Q: An arginine in a target loop lies against both an asparagine and a tyrosine of an antibody Fv. The target is methylphosphotriester-DNA--protein-cysteine S-methyltransferase from Eubacteriales: MKMNEQEKMLAIQNRDTSYDGKFIYGVKTTKIICRPGCPAKVPLEKNIMFFDTIEEAIEKGYRPCKRCKPKFVHQSQEEK

The Fv starts as: VH: EVQLVESGGGLIQPGGSLRLSCAASGLPLRLLVMHWVRQAPGKGLEWVSVLLRLGPTHYADSVKGRFTISRNNSKNTLYLQMNSLRAEDTAIYYCARRFNGAFDSWGQGTLVTVSS VL: DIQMTQSPSSVSASVGDRVTITCRASQGISDNLAWYQQKPGKAPQLLIYAADTLQSGVPPRFSGSGSGTDFTLTITSLQPEDFASYYCQQYTGDYPWTFGGGTKVEIK

Folding the sequences together gives this model.
Amino acid sequence: MKMNEQEKMLAIQNRDTSYDGKFIYGVKTTKIICRPGCPAKVPLEKNIMFFDTIEEAIEKGYRPCKRCKPKFVHQSQEEK
Amino acid sequence: EVQLVESGGGLIQPGGSLRLSCAASGLPLRLLVMHWVRQAPGKGLEWVSVLLRLGPTHYADSVKGRFTISRNNSKNTLYLQMNSLRAEDTAIYYCARRFNGAFDSWGQGTLVTVSS
Amino acid sequence: DIQMTQSPSSVSASVGDRVTITCRASQGISDNLAWYQQKPGKAPQLLIYAADTLQSGVPPRFSGSGSGTDFTLTITSLQPEDFASYYCQQYTGDYPWTFGGGTKVEIK
């Protein structure tokens, strides 16, 4: 099932761990990437950016959240 | 704005079964993260169960294996199936919606009394 | 499991008084703490989430503070409608989620 940004935003706002591993997000103001169930403070909607992989986010200057430690996905995992 | 109304409470003997309903209006239930919370008469609040939006569930240890949370999206209704009921399950049962991590909407509650 | 210790268990106060309720978590919960108000015979209502963020529609005389393990709910000028029980609740990622034992606020 394809997720739109509204669905992702609701998952973040609810810290819905059923979405962990399905997408990651970045906080524009801190440059931190998080999983949807991250226990840290939920950012304002305008400060959220979506990424398909952690590698994409790291290339854009984001770093993983130390609290939620989102899963890393290596770019070389293209076996799909 | 979501509104929640519980029903299905009543008096039941130990070992019995009961199904609670929570009718939601204002938003489709398939978009919500829903919990059950209970309160024994004259006591504090106790978390019971959660149904996450994509289907995963979690339960308090005191009810694991006996209670099942579920939903019917076409009826916009959340359920709590309670089996093997015990006297200590006597409580007012609330359904609650999670938003911003906390419970921002609650039903009025339905009383379950488990007594011989 | 994270235990929430709430104090006092009850308080008698007058209209206009400042009331302070504390909540302590048995381990760090960051700011994942909510406060609820419950009037007799009614469901709880959310006052504060994320330790210090006021829910929409909640009067500004309510405030929350704290992080980590120690949290406080403050009512700066008690009103007649504030007679209720108050509960803290942690919602740190792992289940179960747990509540404090409650504080009953009564008018003298």

How should I read the results?

A: Structures and binding effects here are all computed, not observed. Each variant is compared with the parent, the best design so far. Numbering is sequential along each chain; antibody residues are marked VH or VL, and unmarked ones are the target's.

Q: How is binding affected by VH F99L with VL Y91N?

A: Negatively, by prediction. In the parent, VH Phe99 in CDR-H3 rests on Gln13, and VL Tyr91 in CDR-L3 on Arg15. Losing both rings may remove useful surface, but the variant has no reliable pose to show it.

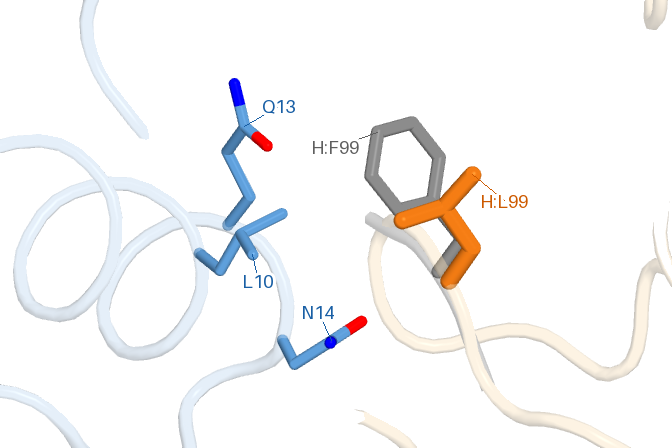
VH F99L near Leu10, Gln13 and Asn14, with the old side chain gray, the new one orange and target residues blue. Throughout, dashed lines are the polar contacts of just the one model drawn; the description keeps to bonds found in a majority of the models.

Q: Does VH P56Y hurt or help?

A: It is predicted to hurt. VH Pro56 in CDR-H2 lies against Ser18. Tyrosine is bulkier and frees the backbone, which may unsettle the loop, though its placement is uncertain.

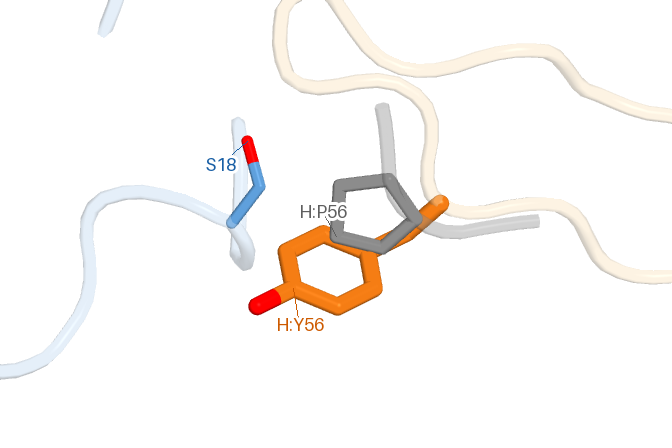
VH P56Y beside Ser18.

Q: Is binding diminished with VH R98T, VH F99H and VL N32F?

A: Yes, in the model. VH Arg98 hydrogen-bonds to the Asn14 backbone, and VL Asn32 in CDR-L1 to Arg15 and the Pro39 backbone. Phenylalanine cannot make such side-chain bonds, but with three changes and no dependable pose, the cause is open.

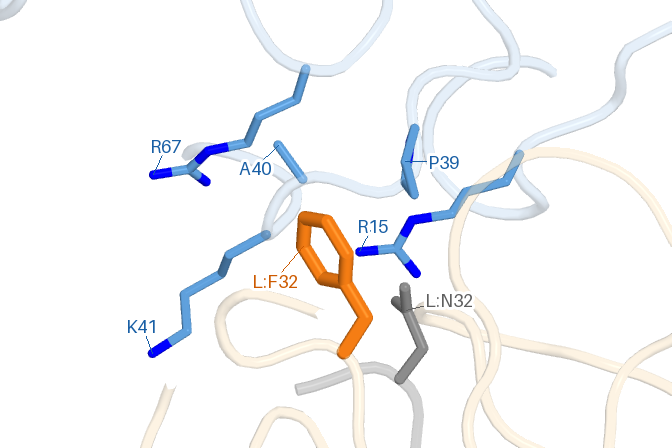
VL N32F among Arg15, Pro39, Lys41 and Arg67.

Q: What do VH R98G, F99Y and N100D do to the strength of the complex?

A: They are expected to weaken it. This CDR-H3 stretch holds Gln13 and Asn14, with VH Asn100 bonding backbone to backbone with Gln13. Glycine could loosen the loop, but the new contacts cannot be established.

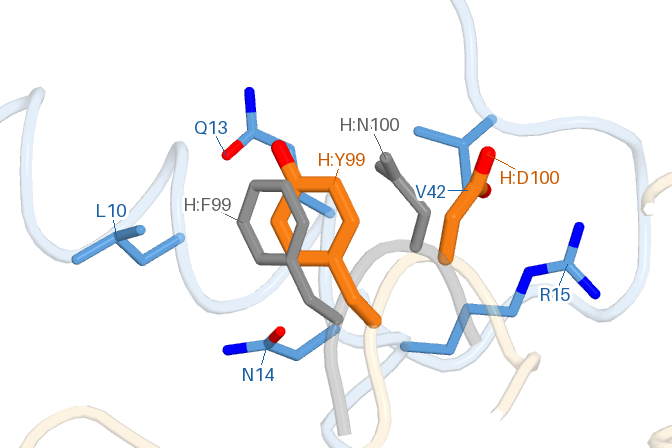
VH N100D and F99Y near Gln13, Asn14 and Val42.

Q: Say we introduce VH L54F and P56L. Gain, loss or no real change?

A: A predicted loss. VH Leu54 nestles against Ser18, Tyr19 and Lys22, with VH Pro56 nearby. Larger side chains may fit poorly, although this pose is also too uncertain to tell.

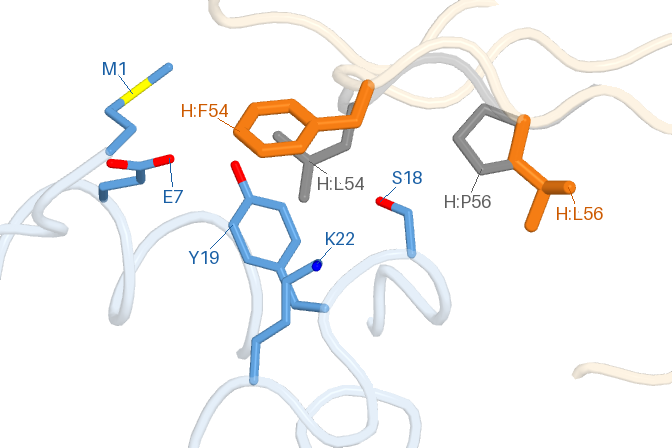
VH L54F and P56L, overlaid on the parent's pose, near Ser18, Tyr19 and Lys22.

Q: Should VL Y91D be considered a gain-of-binding variant?

A: No, it loses computed binding and has no trustworthy pose. Aspartate complements Arg15 in charge, but the broad ring of VL Tyr91 probably supports the arginine better.

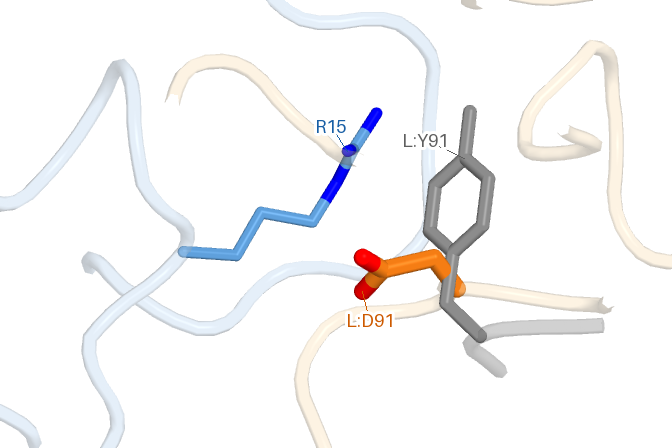
VL Y91D beside Arg15.

Q: How do VH N100Q and VL D31Q affect binding?

A: Hardly at all, by prediction. VH Gln100 keeps the bond to Gln13, which uses only backbone atoms. VL Asp31 just grazes Arg15, Pro39 and Lys41, and glutamine grazes Lys41, so little is at stake in this pose.

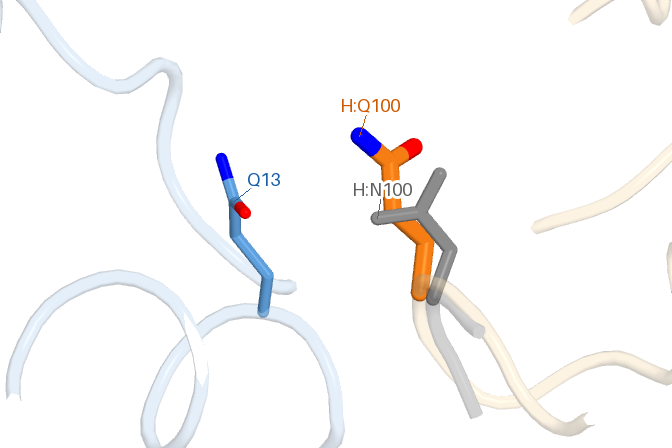
VH N100Q beside Gln13.

Q: Does VH R53Q hurt or help?

A: It helps greatly in the model and becomes the parent. In CDR-H2, glutamine gives up arginine's contact with Glu7, keeps the bonds to Tyr19 and Asp16, packs against Asp16 and adds a hydrogen bond to Asn14. VH Leu31 now meets Leu10 and bonds to Asn14 through its backbone, while VH Arg98 reaches the Arg15 backbone. A smaller side chain seems to let the loops seat more closely.

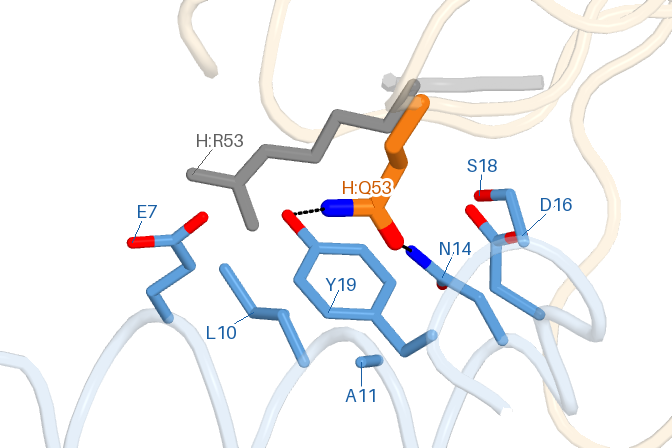
VH R53Q among Glu7, Asn14, Asp16 and Tyr19.

Q: Is binding diminished with VH L32E, VL D31E and VL A50D?

A: Yes, predicted binding falls. VL Glu31 keeps the salt bridge to Arg67 that aspartate makes in this parent, and VL Asp50 in CDR-L2 adds one to Arg15 while still touching Lys41. But VH position 32 loses its faint contact with Asn14, and VH Leu31 and VH Gln53 lose their bonds to it. That may outweigh the new charge pair.

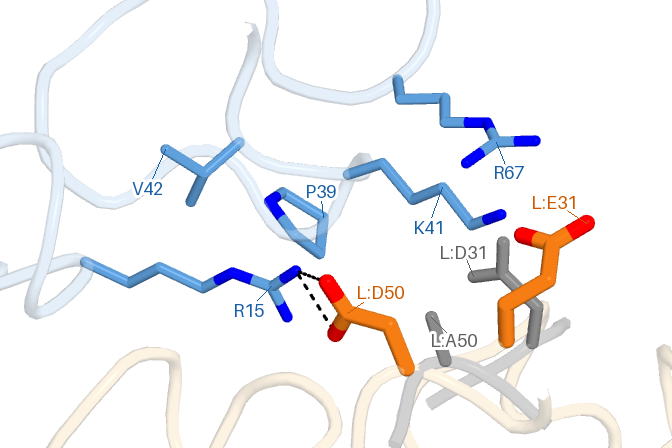
VL A50D and D31E near Arg15, Lys41 and Arg67.

Q: What does VL T53R do to the complex?

A: Nothing notable to its computed strength. In CDR-L2, threonine's hydrogen bond to Lys41 gives way to a nearby positive charge. Packing against the lysine persists and may offset the repulsion.

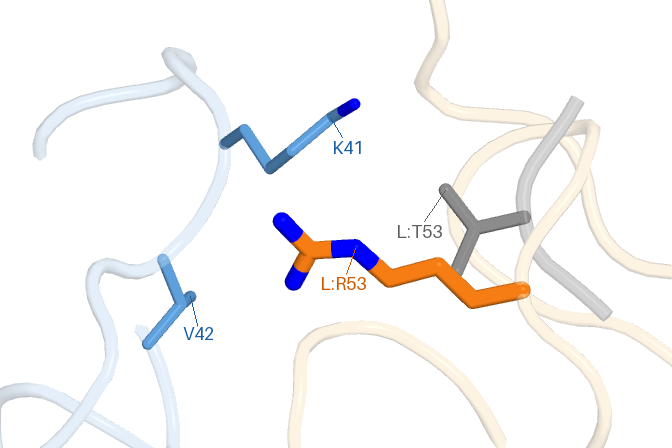
VL T53R near Lys41 and Val42.

Q: With VH L52E and VL S30I, is there gain, loss or no real change?

A: A modelled loss. VH Leu52 in CDR-H2 lies against Asp16 and Ser18; glutamate loses that packing and brings like charge close to Asp16, which VH Gln53 also stops packing against. Repulsion is the likely cost, despite VL Ile30 gaining packing against Pro39 and Arg67.

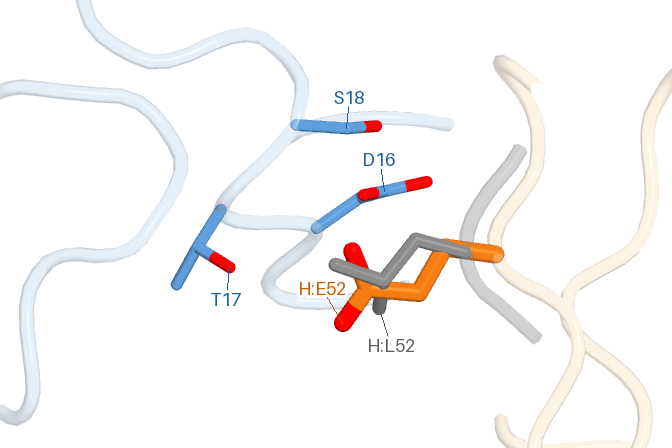
VH L52E near Asp16 and Ser18.

Q: Is VH L52H a gain-of-binding variant?

A: Yes, it gains predicted binding and is carried forward. Histidine preserves leucine's packing and adds a hydrogen bond to Asp16, suggesting that this acid prefers a donor as its neighbor.

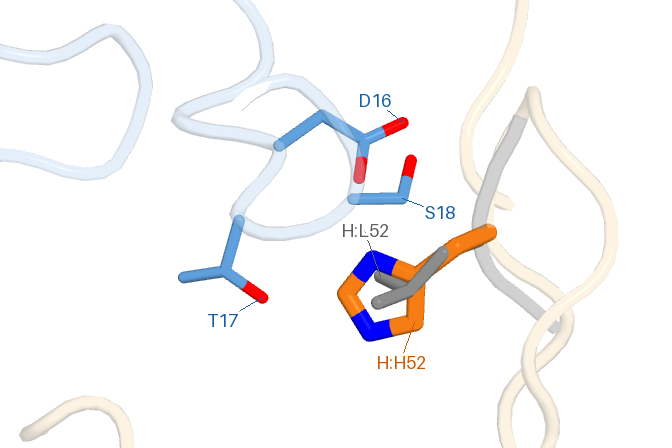
VH L52H near Asp16 and Ser18.

Q: How is binding affected by VH R98Q and N100H?

A: Positively, in the model, and both stay. VH Gln98 retains the bonds to the Asn14 and Arg15 backbone, so these need no positive charge. VH His100 keeps its backbone bond and adds packing against Gln13 and Val42, while VH Arg97 gains a bond to Asn14. Neither substitution can take sole credit.

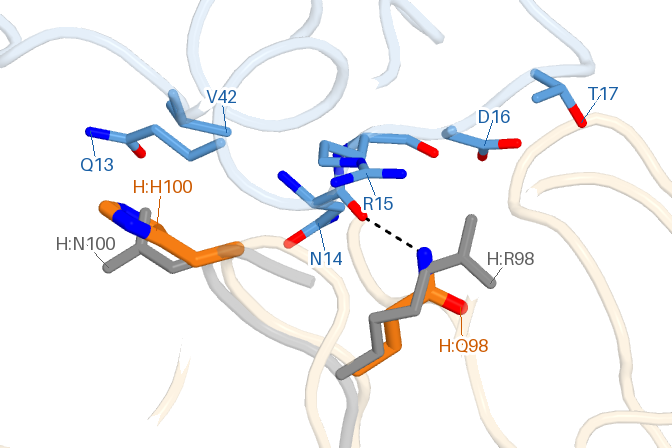
VH N100H and R98Q near Gln13, Asn14, Arg15 and Val42.

Q: Do VH L32G and VL D31S hurt or help?

A: They are predicted to hurt badly. VL position 31 loses its light touch on Pro39 and Arg67. VH Gly32 still grazes Asn14, but VH Gln53 and VH Arg97 lose their bonds to it, and VH His52 stops packing against Asp16. The leucine may brace these loops.

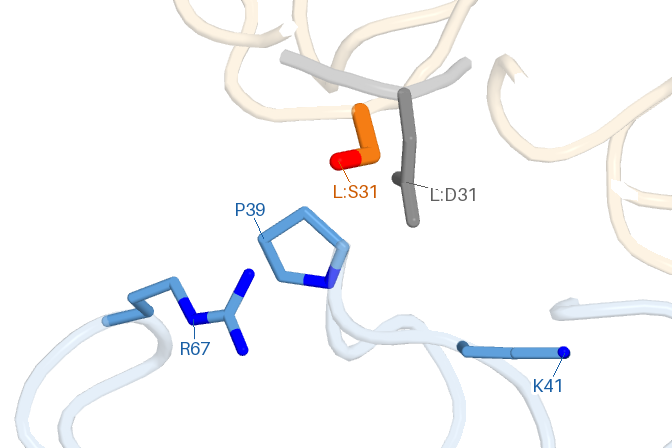
VL D31S near Pro39, Lys41 and Arg67.

Q: Is binding diminished with VH P56Y and VL D31S?

A: Yes, sharply, by prediction. VH Tyr56 only brushes Ser18, and VL Ser31 makes no lasting contact. Tyrosine already fares poorly alone, and serine appears in both steep declines, so either could contribute.

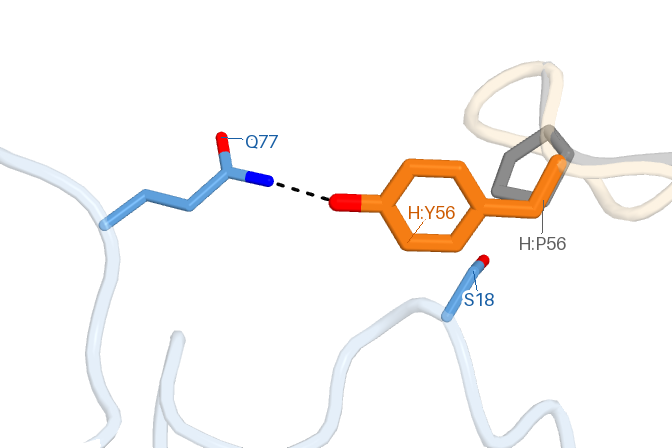
VH P56Y near Ser18 and Gln77.

Q: What do VH Q53A, VL T53E and VL D94K do to the complex?

A: They strengthen it in the model and are kept. VL Glu53 swaps threonine's hydrogen bond for a salt bridge with Lys41, and VL Asp52 gains one too, a plausible source of the improvement. VH Ala53 loses glutamine's side-chain bonds but keeps its backbone bond to Asp16 and its packing against Tyr19. VH Val33 loses packing against Asn14, and VH His52 against Asp16. VL position 94 has no stable contact before or after. The individual effects are unresolved.

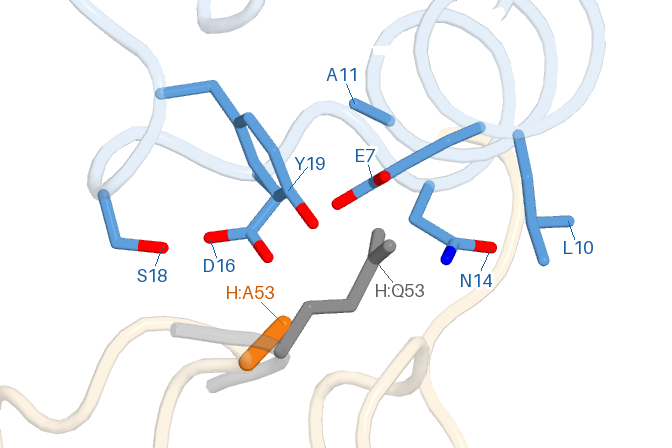
VH Q53A near Asn14, Asp16 and Tyr19.

Q: Which design is best overall?

A: The one with VH L52H, R53A, R98Q and N100H plus VL T53E and D94K. It has a confidently modelled interface and far better predicted binding than the start: VH: EVQLVESGGGLIQPGGSLRLSCAASGLPLRLLVMHWVRQAPGKGLEWVSVLHALGPTHYADSVKGRFTISRNNSKNTLYLQMNSLRAEDTAIYYCARQFHGAFDSWGQGTLVTVSS VL: DIQMTQSPSSVSASVGDRVTITCRASQGISDNLAWYQQKPGKAPQLLIYAADELQSGVPPRFSGSGSGTDFTLTITSLQPEDFASYYCQQYTGKYPWTFGGGTKVEIK

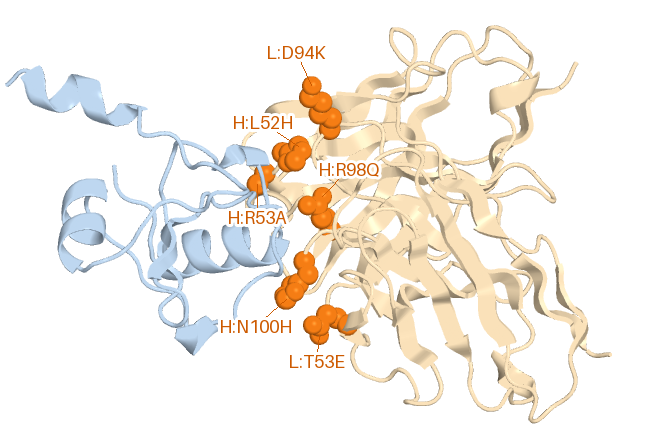
The final complex, with the target pale blue, the Fv pale orange and side chains changed from the start as orange spheres.

Q: What does this target want from a binder?

A: The predictions favor a close fit along Gln13 to Tyr19: histidine at VH 52 donating to Asp16, something smaller than arginine at VH 53, and CDR-H3 hydrogen bonds to the target's backbone, with glutamine at VH 98 and histidine at VH 100. On the basic side, they favor VL Tyr91 and VL Asn32 against Arg15, acids at VL 52 and 53 facing Lys41, and VL Asp31 near Arg67.

They disfavor tyrosine at VH 56 and aspartate at VL 91. On evidence from combined substitutions only, they also discourage an acid facing Asp16, serine at VL 31, and replacing VH Leu32, VH Leu54 or VH Phe99.